The surface that this nanobody covers on its target, a YybH family protein from Micrococcales, is largely helical. Small side chains lie along one stretch of it, methionine, proline and leucine form a hydrophobic patch nearby, and aspartates and arginines add charge of both signs. All structures described here, and every judgement of how a change affects binding, are computed rather than measured.

The target has the sequence: MASRQRRREIKEHTPAARALADLIGATNTHDFDMVSPLLAPDVVYHFTDETVRGRAAAREYFERTWHTVRDEEYGIEDVEWLVSSEATAVASYRFVWRGIIDGLPRSGSGRATNVFVRAAENRWLLAHEHLSPEPGAT

The starting nanobody has the sequence: QVQLVESGGGLVQAGGSLRLSCAASGITFSDVVMAWYRQDPGKQRALVARITFDGGTKYDDSVKGRFTISRDNAKNTVHLQMNSLKPEDTAVYYCNALYLSTFEEYWGQGTQVTVSS

All three binding loops meet the target in the starting model. In CDR1, binder Asp31 forms a salt bridge with target Arg18, and Val33 rests on target Met34. In CDR2, Arg50 and Lys58 pair with the target's own Asp31, Arg50 also meets Met34, Phe53 lies against target Leu38 and Arg123, and Asp54 against target Pro37. In CDR3, Leu100 contacts target Ala26, Ser101 contacts target Ala21 and Asp22, with a backbone hydrogen bond to the latter, and Phe103 covers target Gly25, Asn28 and Thr29.

Under Phe53Leu, the predicted affinity of the binder falls sharply. The change removes the CDR2 ring from target Leu38 and Arg123, and the variant can no longer be placed reliably on the target. Leucine is also hydrophobic, so the ring's broad, flat face may be what matters in this sequence background. The starting design remains the current lead.

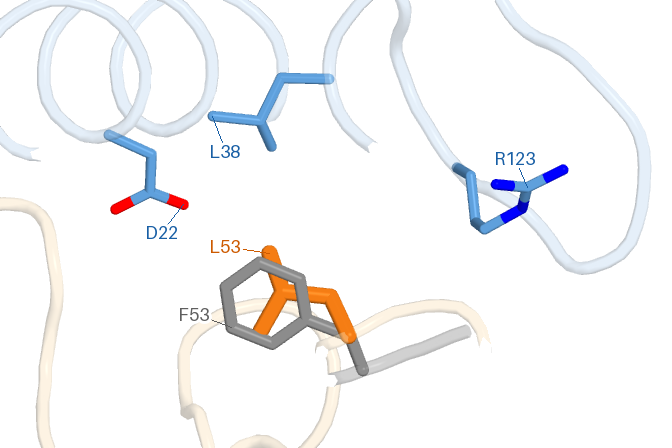
Phe53Leu is shown with the old side chain in gray, the new one in orange, and target Asp22, Leu38 and Arg123 in blue. These views use one predicted model apiece and draw its polar contacts as dashes; the text follows the consensus of the predictions, so the two can differ.

Introducing Tyr99Asp/Phe103Asn into CDR3 strengthens predicted binding. Tyr99 has no lasting partner, whereas Asp99 forms a salt bridge with target Arg18, albeit near the like charge of target Asp22. Asn103 gives up the ring's packing and only grazes target Gly25. Binder Ser101 now also meets Arg18, and binder Asp31 approaches Asp22. The new charge pair plausibly outweighs the costs, although neither change is tested alone. This variant becomes the current lead.

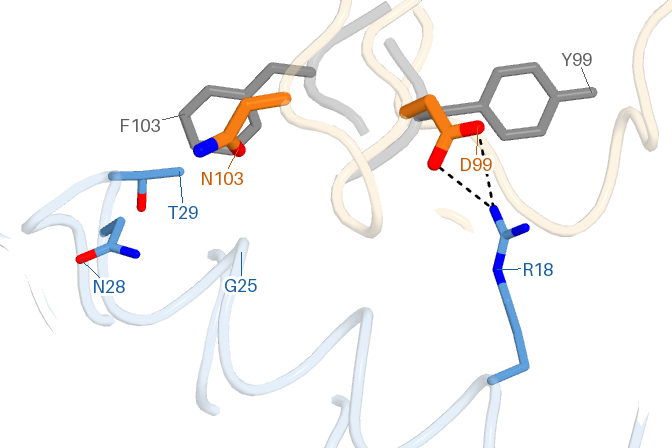
Tyr99Asp and Phe103Asn are drawn with target Arg18, Gly25, Asn28 and Thr29.

If the binder is given Phe53Ile, it is expected to bind much as before. In the current lead, Phe53 lies on target Pro37 and Leu38, while isoleucine leans on target Arg123 instead. Binder Asp31 also moves away from target Asp22. The ring appears replaceable in this background, but the change is not kept.

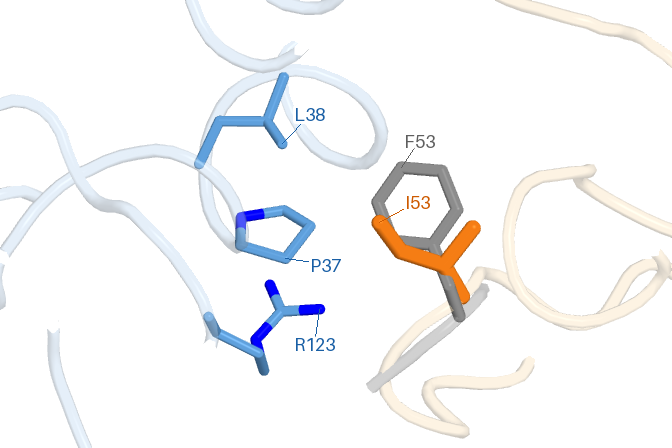
Phe53Ile appears beside target Pro37, Leu38 and Arg123.

Set against the current lead, the Thr52Val/Phe53Leu/Ser101Gly variant is superior in computed binding. Thr52 only skims target Asp33 and Met34, whereas the similarly sized but nonpolar valine settles on target Pro37. Leu53 makes lighter contact with Pro37 and Leu38 than the ring does. Gly101 loses the serine's packing on target Arg18 and Ala21, but keeps the backbone hydrogen bond to Asp22 and adds one to target Arg7. Binder Asp99 also gains a salt bridge with target Lys11. The credit cannot be divided, but the contrast with Phe53Leu alone suggests that the effect of leucine depends on the surrounding sequence. All three changes are carried forward.

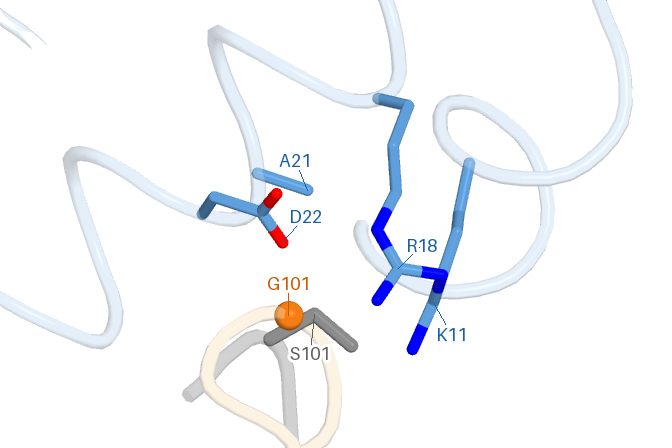
Ser101Gly is shown with target Lys11, Arg18, Ala21 and Asp22.

In the Asp31Thr/Asp54Met/Gly101Tyr variant, modelled binding is greatly diminished. The changes remove the CDR1 charge that pairs with target Arg18, replace the CDR2 aspartate on target Pro37, and put a large ring where CDR3 hydrogen-bonds to target Arg7 and Asp22. No dependable complex emerges to show which is responsible, and none is retained.

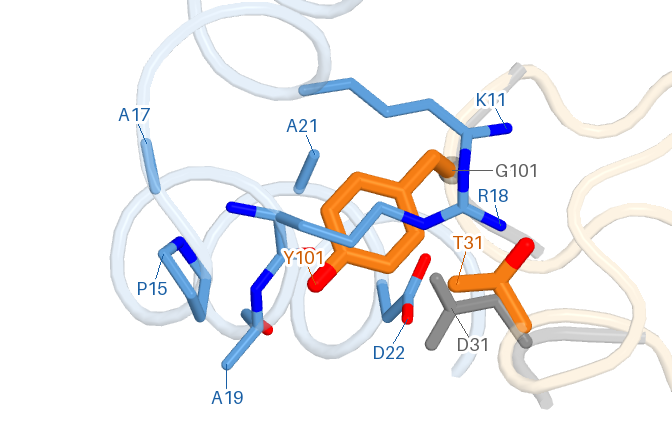
Asp31Thr and Gly101Tyr are overlaid on the earlier design's pose, near target Lys11, Arg18, Ala21 and Asp22.

With Thr28Leu, predicted affinity moves upward. This CDR1 threonine only brushes target Arg18, and the leucine has no persistent contact at all. Elsewhere, binder Asp31 leaves the vicinity of target Asp22, which may ease repulsion, while binder Asp99 loses its salt bridge with target Lys11. The contacts do not clearly explain the gain. Leu28 joins the current lead.

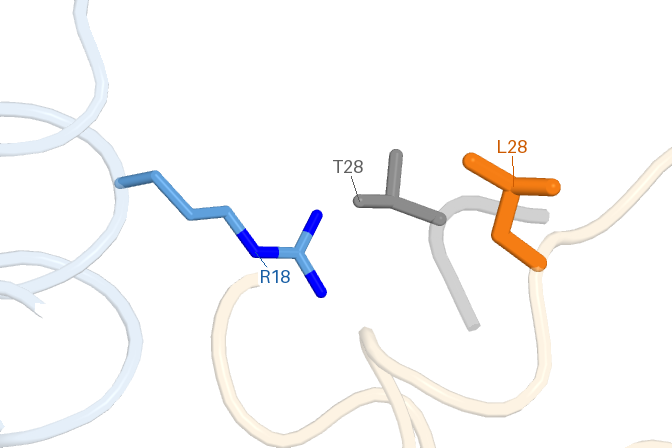
Thr28Leu is drawn together with target Arg18.

Placing Phe29Val/Leu98His/Thr102Ile in the binder strengthens its computed binding. Neither position 29 in CDR1 nor position 102 in CDR3 steadily engages the target, before or after. Position 98 trades a glancing contact with target Met34 for one with target Thr29. Binder Leu53 now sits against target Leu38, and Leu100 loses contact with target Asp22, so the benefit may come indirectly from how the loops are seated. The three changes are adopted together.

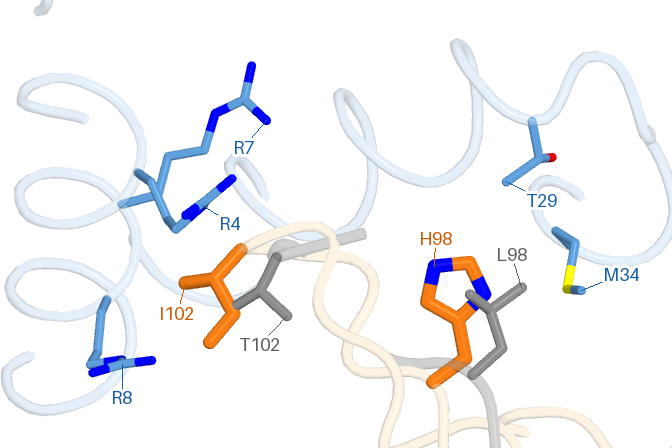
Leu98His and Thr102Ile appear with target Arg4, Arg7, Arg8, Thr29 and Met34.

Given Leu100Phe/Gly101Gln/Tyr106Phe, the binder is expected to bind far worse. In the current lead, Leu100 fits against target Gly25 and Ala26, Gly101 hydrogen-bonds to target Asp22, and Tyr106 has no stable contact. The variant has no well-defined bound position. Such small target residues let CDR3 approach the helix closely, so added bulk at 100 or 101 is a plausible cause. The changes are discarded.

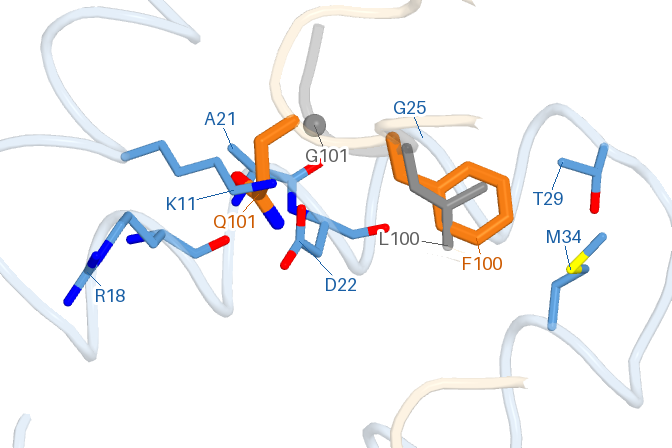
Leu100Phe and Gly101Gln are overlaid on the earlier design's pose, with target residues including Ala21, Asp22, Gly25 and Thr29.

Compared with the current lead, the Leu100Lys variant is far inferior in predicted binding. This change isolates the leucine that covers target Gly25 and Ala26, and without it no trustworthy complex forms in the model. Glycine and alanine offer no countercharge to lysine, which suggests that this spot calls for a nonpolar side chain. Leu100 stays.

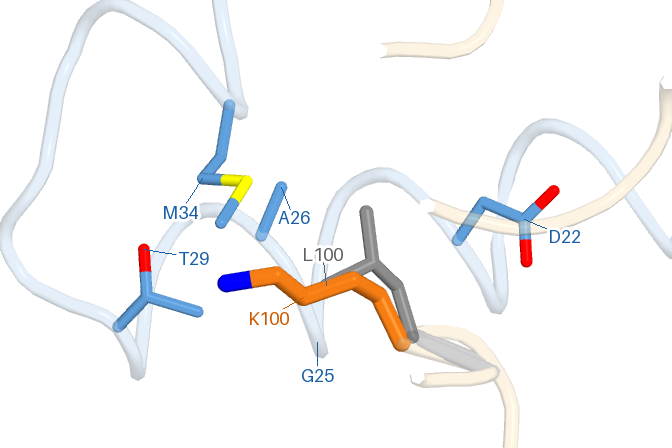
Leu100Lys is superposed on the earlier design's pose, beside target Asp22, Gly25, Ala26, Thr29 and Met34.

For Gly101Tyr/Ile102Ser, computed binding is severely diminished. Yet Tyr101 keeps the backbone hydrogen bond to target Asp22 and adds packing against target Arg18 and Ala21, while position 102 has no steady partner as either residue. The contacts therefore do not account for the loss. The ring might strain CDR3, or the serine might alter its shape, and neither is kept.

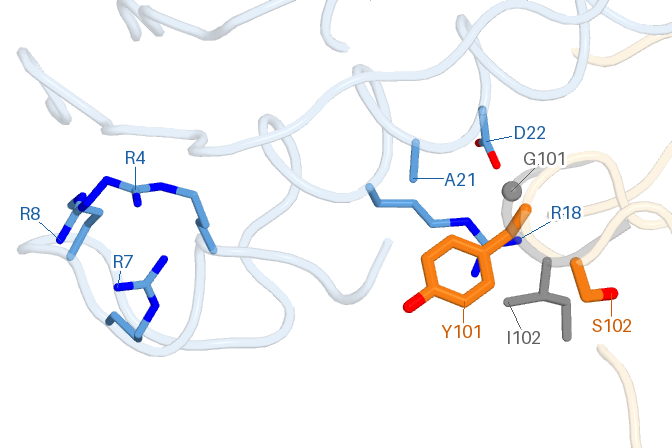
Gly101Tyr and Ile102Ser are shown with target residues including Arg7, Arg18, Ala21 and Asp22.

Under Val33Thr/Leu100Trp/Gly101Pro, modelled affinity drops steeply. Threonine brings a hydroxyl to the valine's nonpolar contact with target Met34, tryptophan greatly enlarges the side chain over target Gly25 and Ala26, and proline constrains the backbone that bonds to target Asp22. Any of these could explain why the variant finds no convincing placement. The current lead stands.

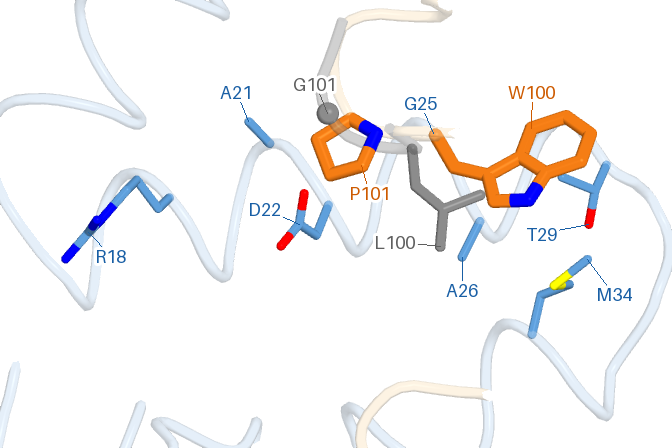
Leu100Trp and Gly101Pro are laid onto the earlier design's pose, near target Asp22, Gly25, Ala26 and Met34.

Introducing Leu53Phe/Asp99Gly greatly weakens predicted binding. Leu53 rests on target Leu38, while Asp99 by now shows no steady salt bridge and only lies near target Asp22. Removing that like charge might seem helpful, but the variant's bound arrangement is uncertain. Because earlier leads accommodate Phe53, a CDR3 loosened by glycine is one possibility, though the two changes are not separated. Both are rejected.

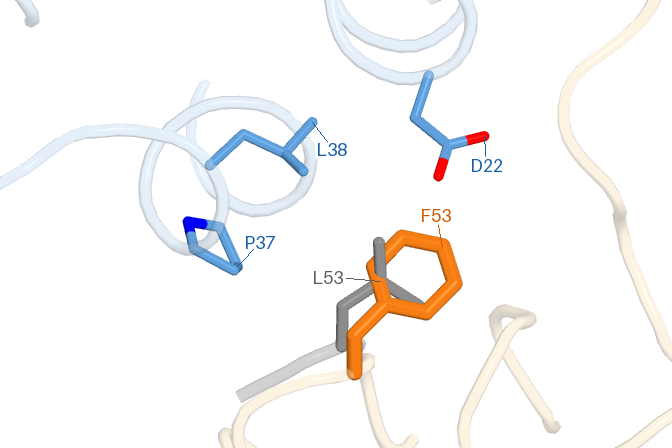
Leu53Phe is overlaid on the earlier design's pose, with target Asp22, Pro37 and Leu38.

If the binder receives Asp54Ser/Glu104Asp/Tyr106Asn, it is predicted to bind far worse. Ser54 still meets target Pro37, as the aspartate does, and the two CDR3 positions remain without regular contacts. The binder shifts, however, so that Val52 loses Pro37 and Leu53 loses target Leu38. One or more of the replaced residues may help to hold CDR2 over this patch. The variant is set aside.

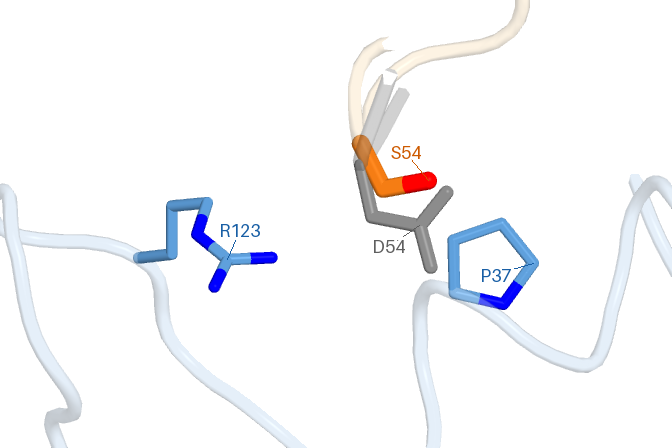
Asp54Ser is drawn with target Pro37 and Arg123.

The Gly101Ser/Ile102Leu variant is about level with the current lead in computed binding. Ser101 keeps the backbone bond to target Asp22, hydrogen-bonds to target Arg18, and lies against both as well as target Ala21. Binder Leu100 also reaches Asp22, while position 102 remains unengaged. A small side chain seems to fit at 101, but the extra contacts bring no evident advantage, and the changes are not adopted.

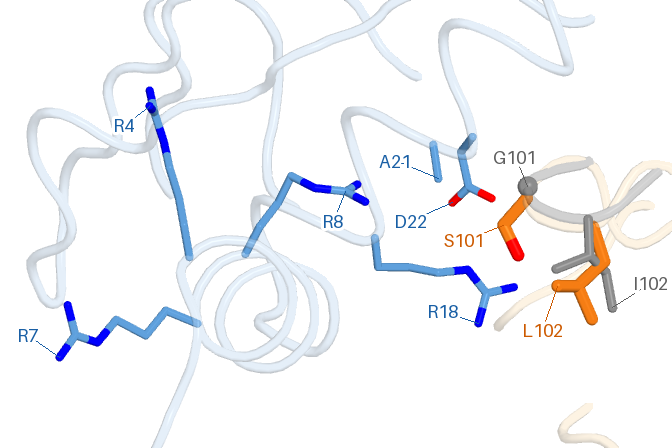
Gly101Ser and Ile102Leu appear with target residues including Arg8, Arg18, Ala21 and Asp22.

In the His98Phe variant, predicted binding is preserved. The phenyl ring lies more fully on target Thr29 than the CDR3 histidine, which only just reaches it. This contact appears to contribute little overall, and His98 is retained.

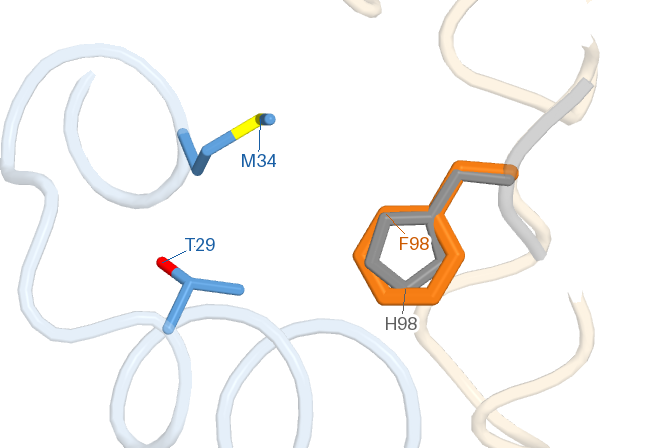
His98Phe is shown beside target Thr29 and Met34.

With Ile102Met, modelled affinity hardly moves. Unlike isoleucine, the longer, flexible methionine reaches from CDR3 to target Arg8, and binder Leu100 gains contact with target Asp22. These additions may be too peripheral to matter, and the current lead is unchanged.

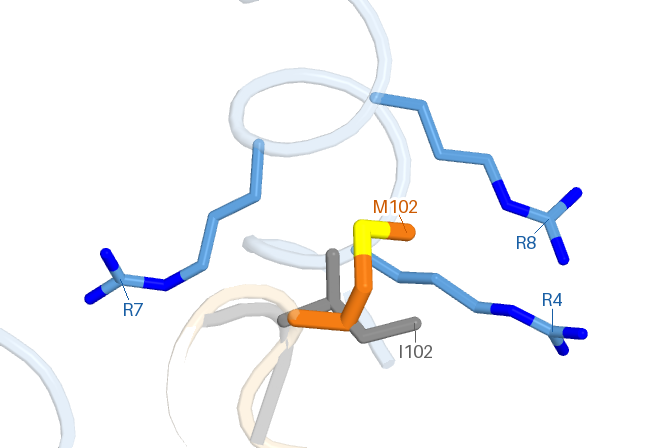
Ile102Met is drawn with target Arg4, Arg7 and Arg8.

Placing Asp54Ser/Ile102Tyr in the binder weakens its predicted binding drastically. The changes shorten the side chain on target Pro37 and put a ring at a CDR3 position with no fixed partner, and no reliable complex results. Every variant that replaces Asp54 fares far worse, which casts suspicion on that change, although it always comes with others. Neither change is carried forward.

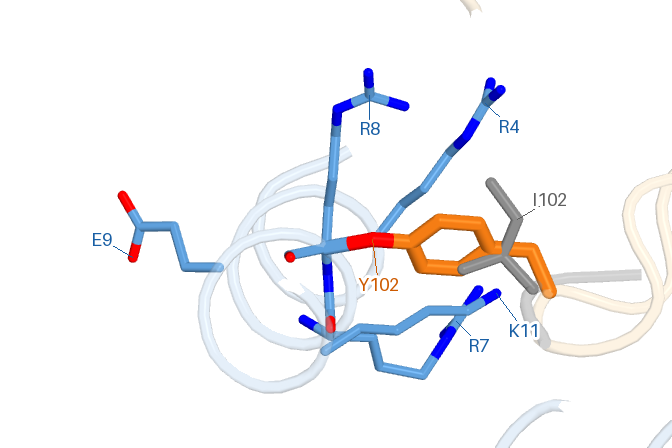
Ile102Tyr appears with target Arg4, Arg7, Arg8, Glu9 and Lys11.

The best design overall is therefore Thr28Leu/Phe29Val/Thr52Val/Phe53Leu/Leu98His/Tyr99Asp/Ser101Gly/Thr102Ile/Phe103Asn. It is predicted to bind far better than the starting nanobody, and its interface is modelled with confidence.

Its sequence is: QVQLVESGGGLVQAGGSLRLSCAASGILVSDVVMAWYRQDPGKQRALVARIVLDGGTKYDDSVKGRFTISRDNAKNTVHLQMNSLKPEDTAVYYCNAHDLGINEEYWGQGTQVTVSS

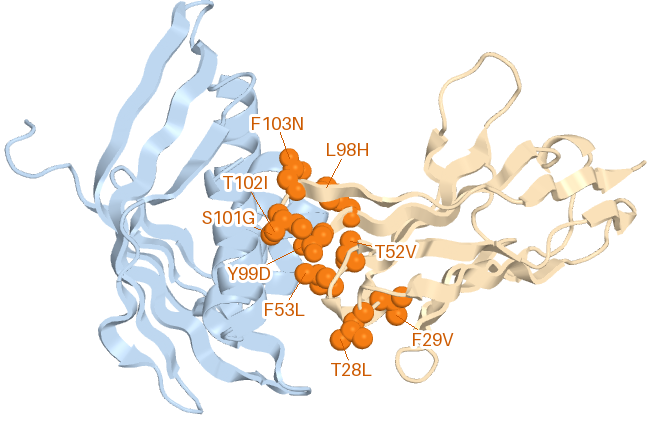
The whole final complex is shown with the target in pale blue, the binder in pale orange, and side chains that differ from the start as orange spheres.

The predictions favor a binder that covers the target's hydrophobic patch with moderately sized side chains: Val33 on target Met34, Val52 and Asp54 on target Pro37, and Leu53 on target Leu38. Position 53 accepts different hydrophobic residues depending on the background, whereas Asp54 is best left in place. Beside this patch, binder Arg50 supplies a positive charge for target Asp31 and Asp33 and also rests on Met34, although no variant tests it.

In CDR3, the predictions favor leucine at 100 over target Gly25 and Ala26, and glycine or serine at 101, with a backbone hydrogen bond to target Asp22. Asp99 is worth keeping despite its nearness to that same aspartate. Lysine at 100 is to be avoided, as are, on the less direct evidence of combined changes, aromatic rings at 100, large residues or proline at 101, and anything that pulls CDR2 off Pro37 and Leu38. Extra packing from positions 98 and 102 is tolerated, but does not by itself improve predicted binding.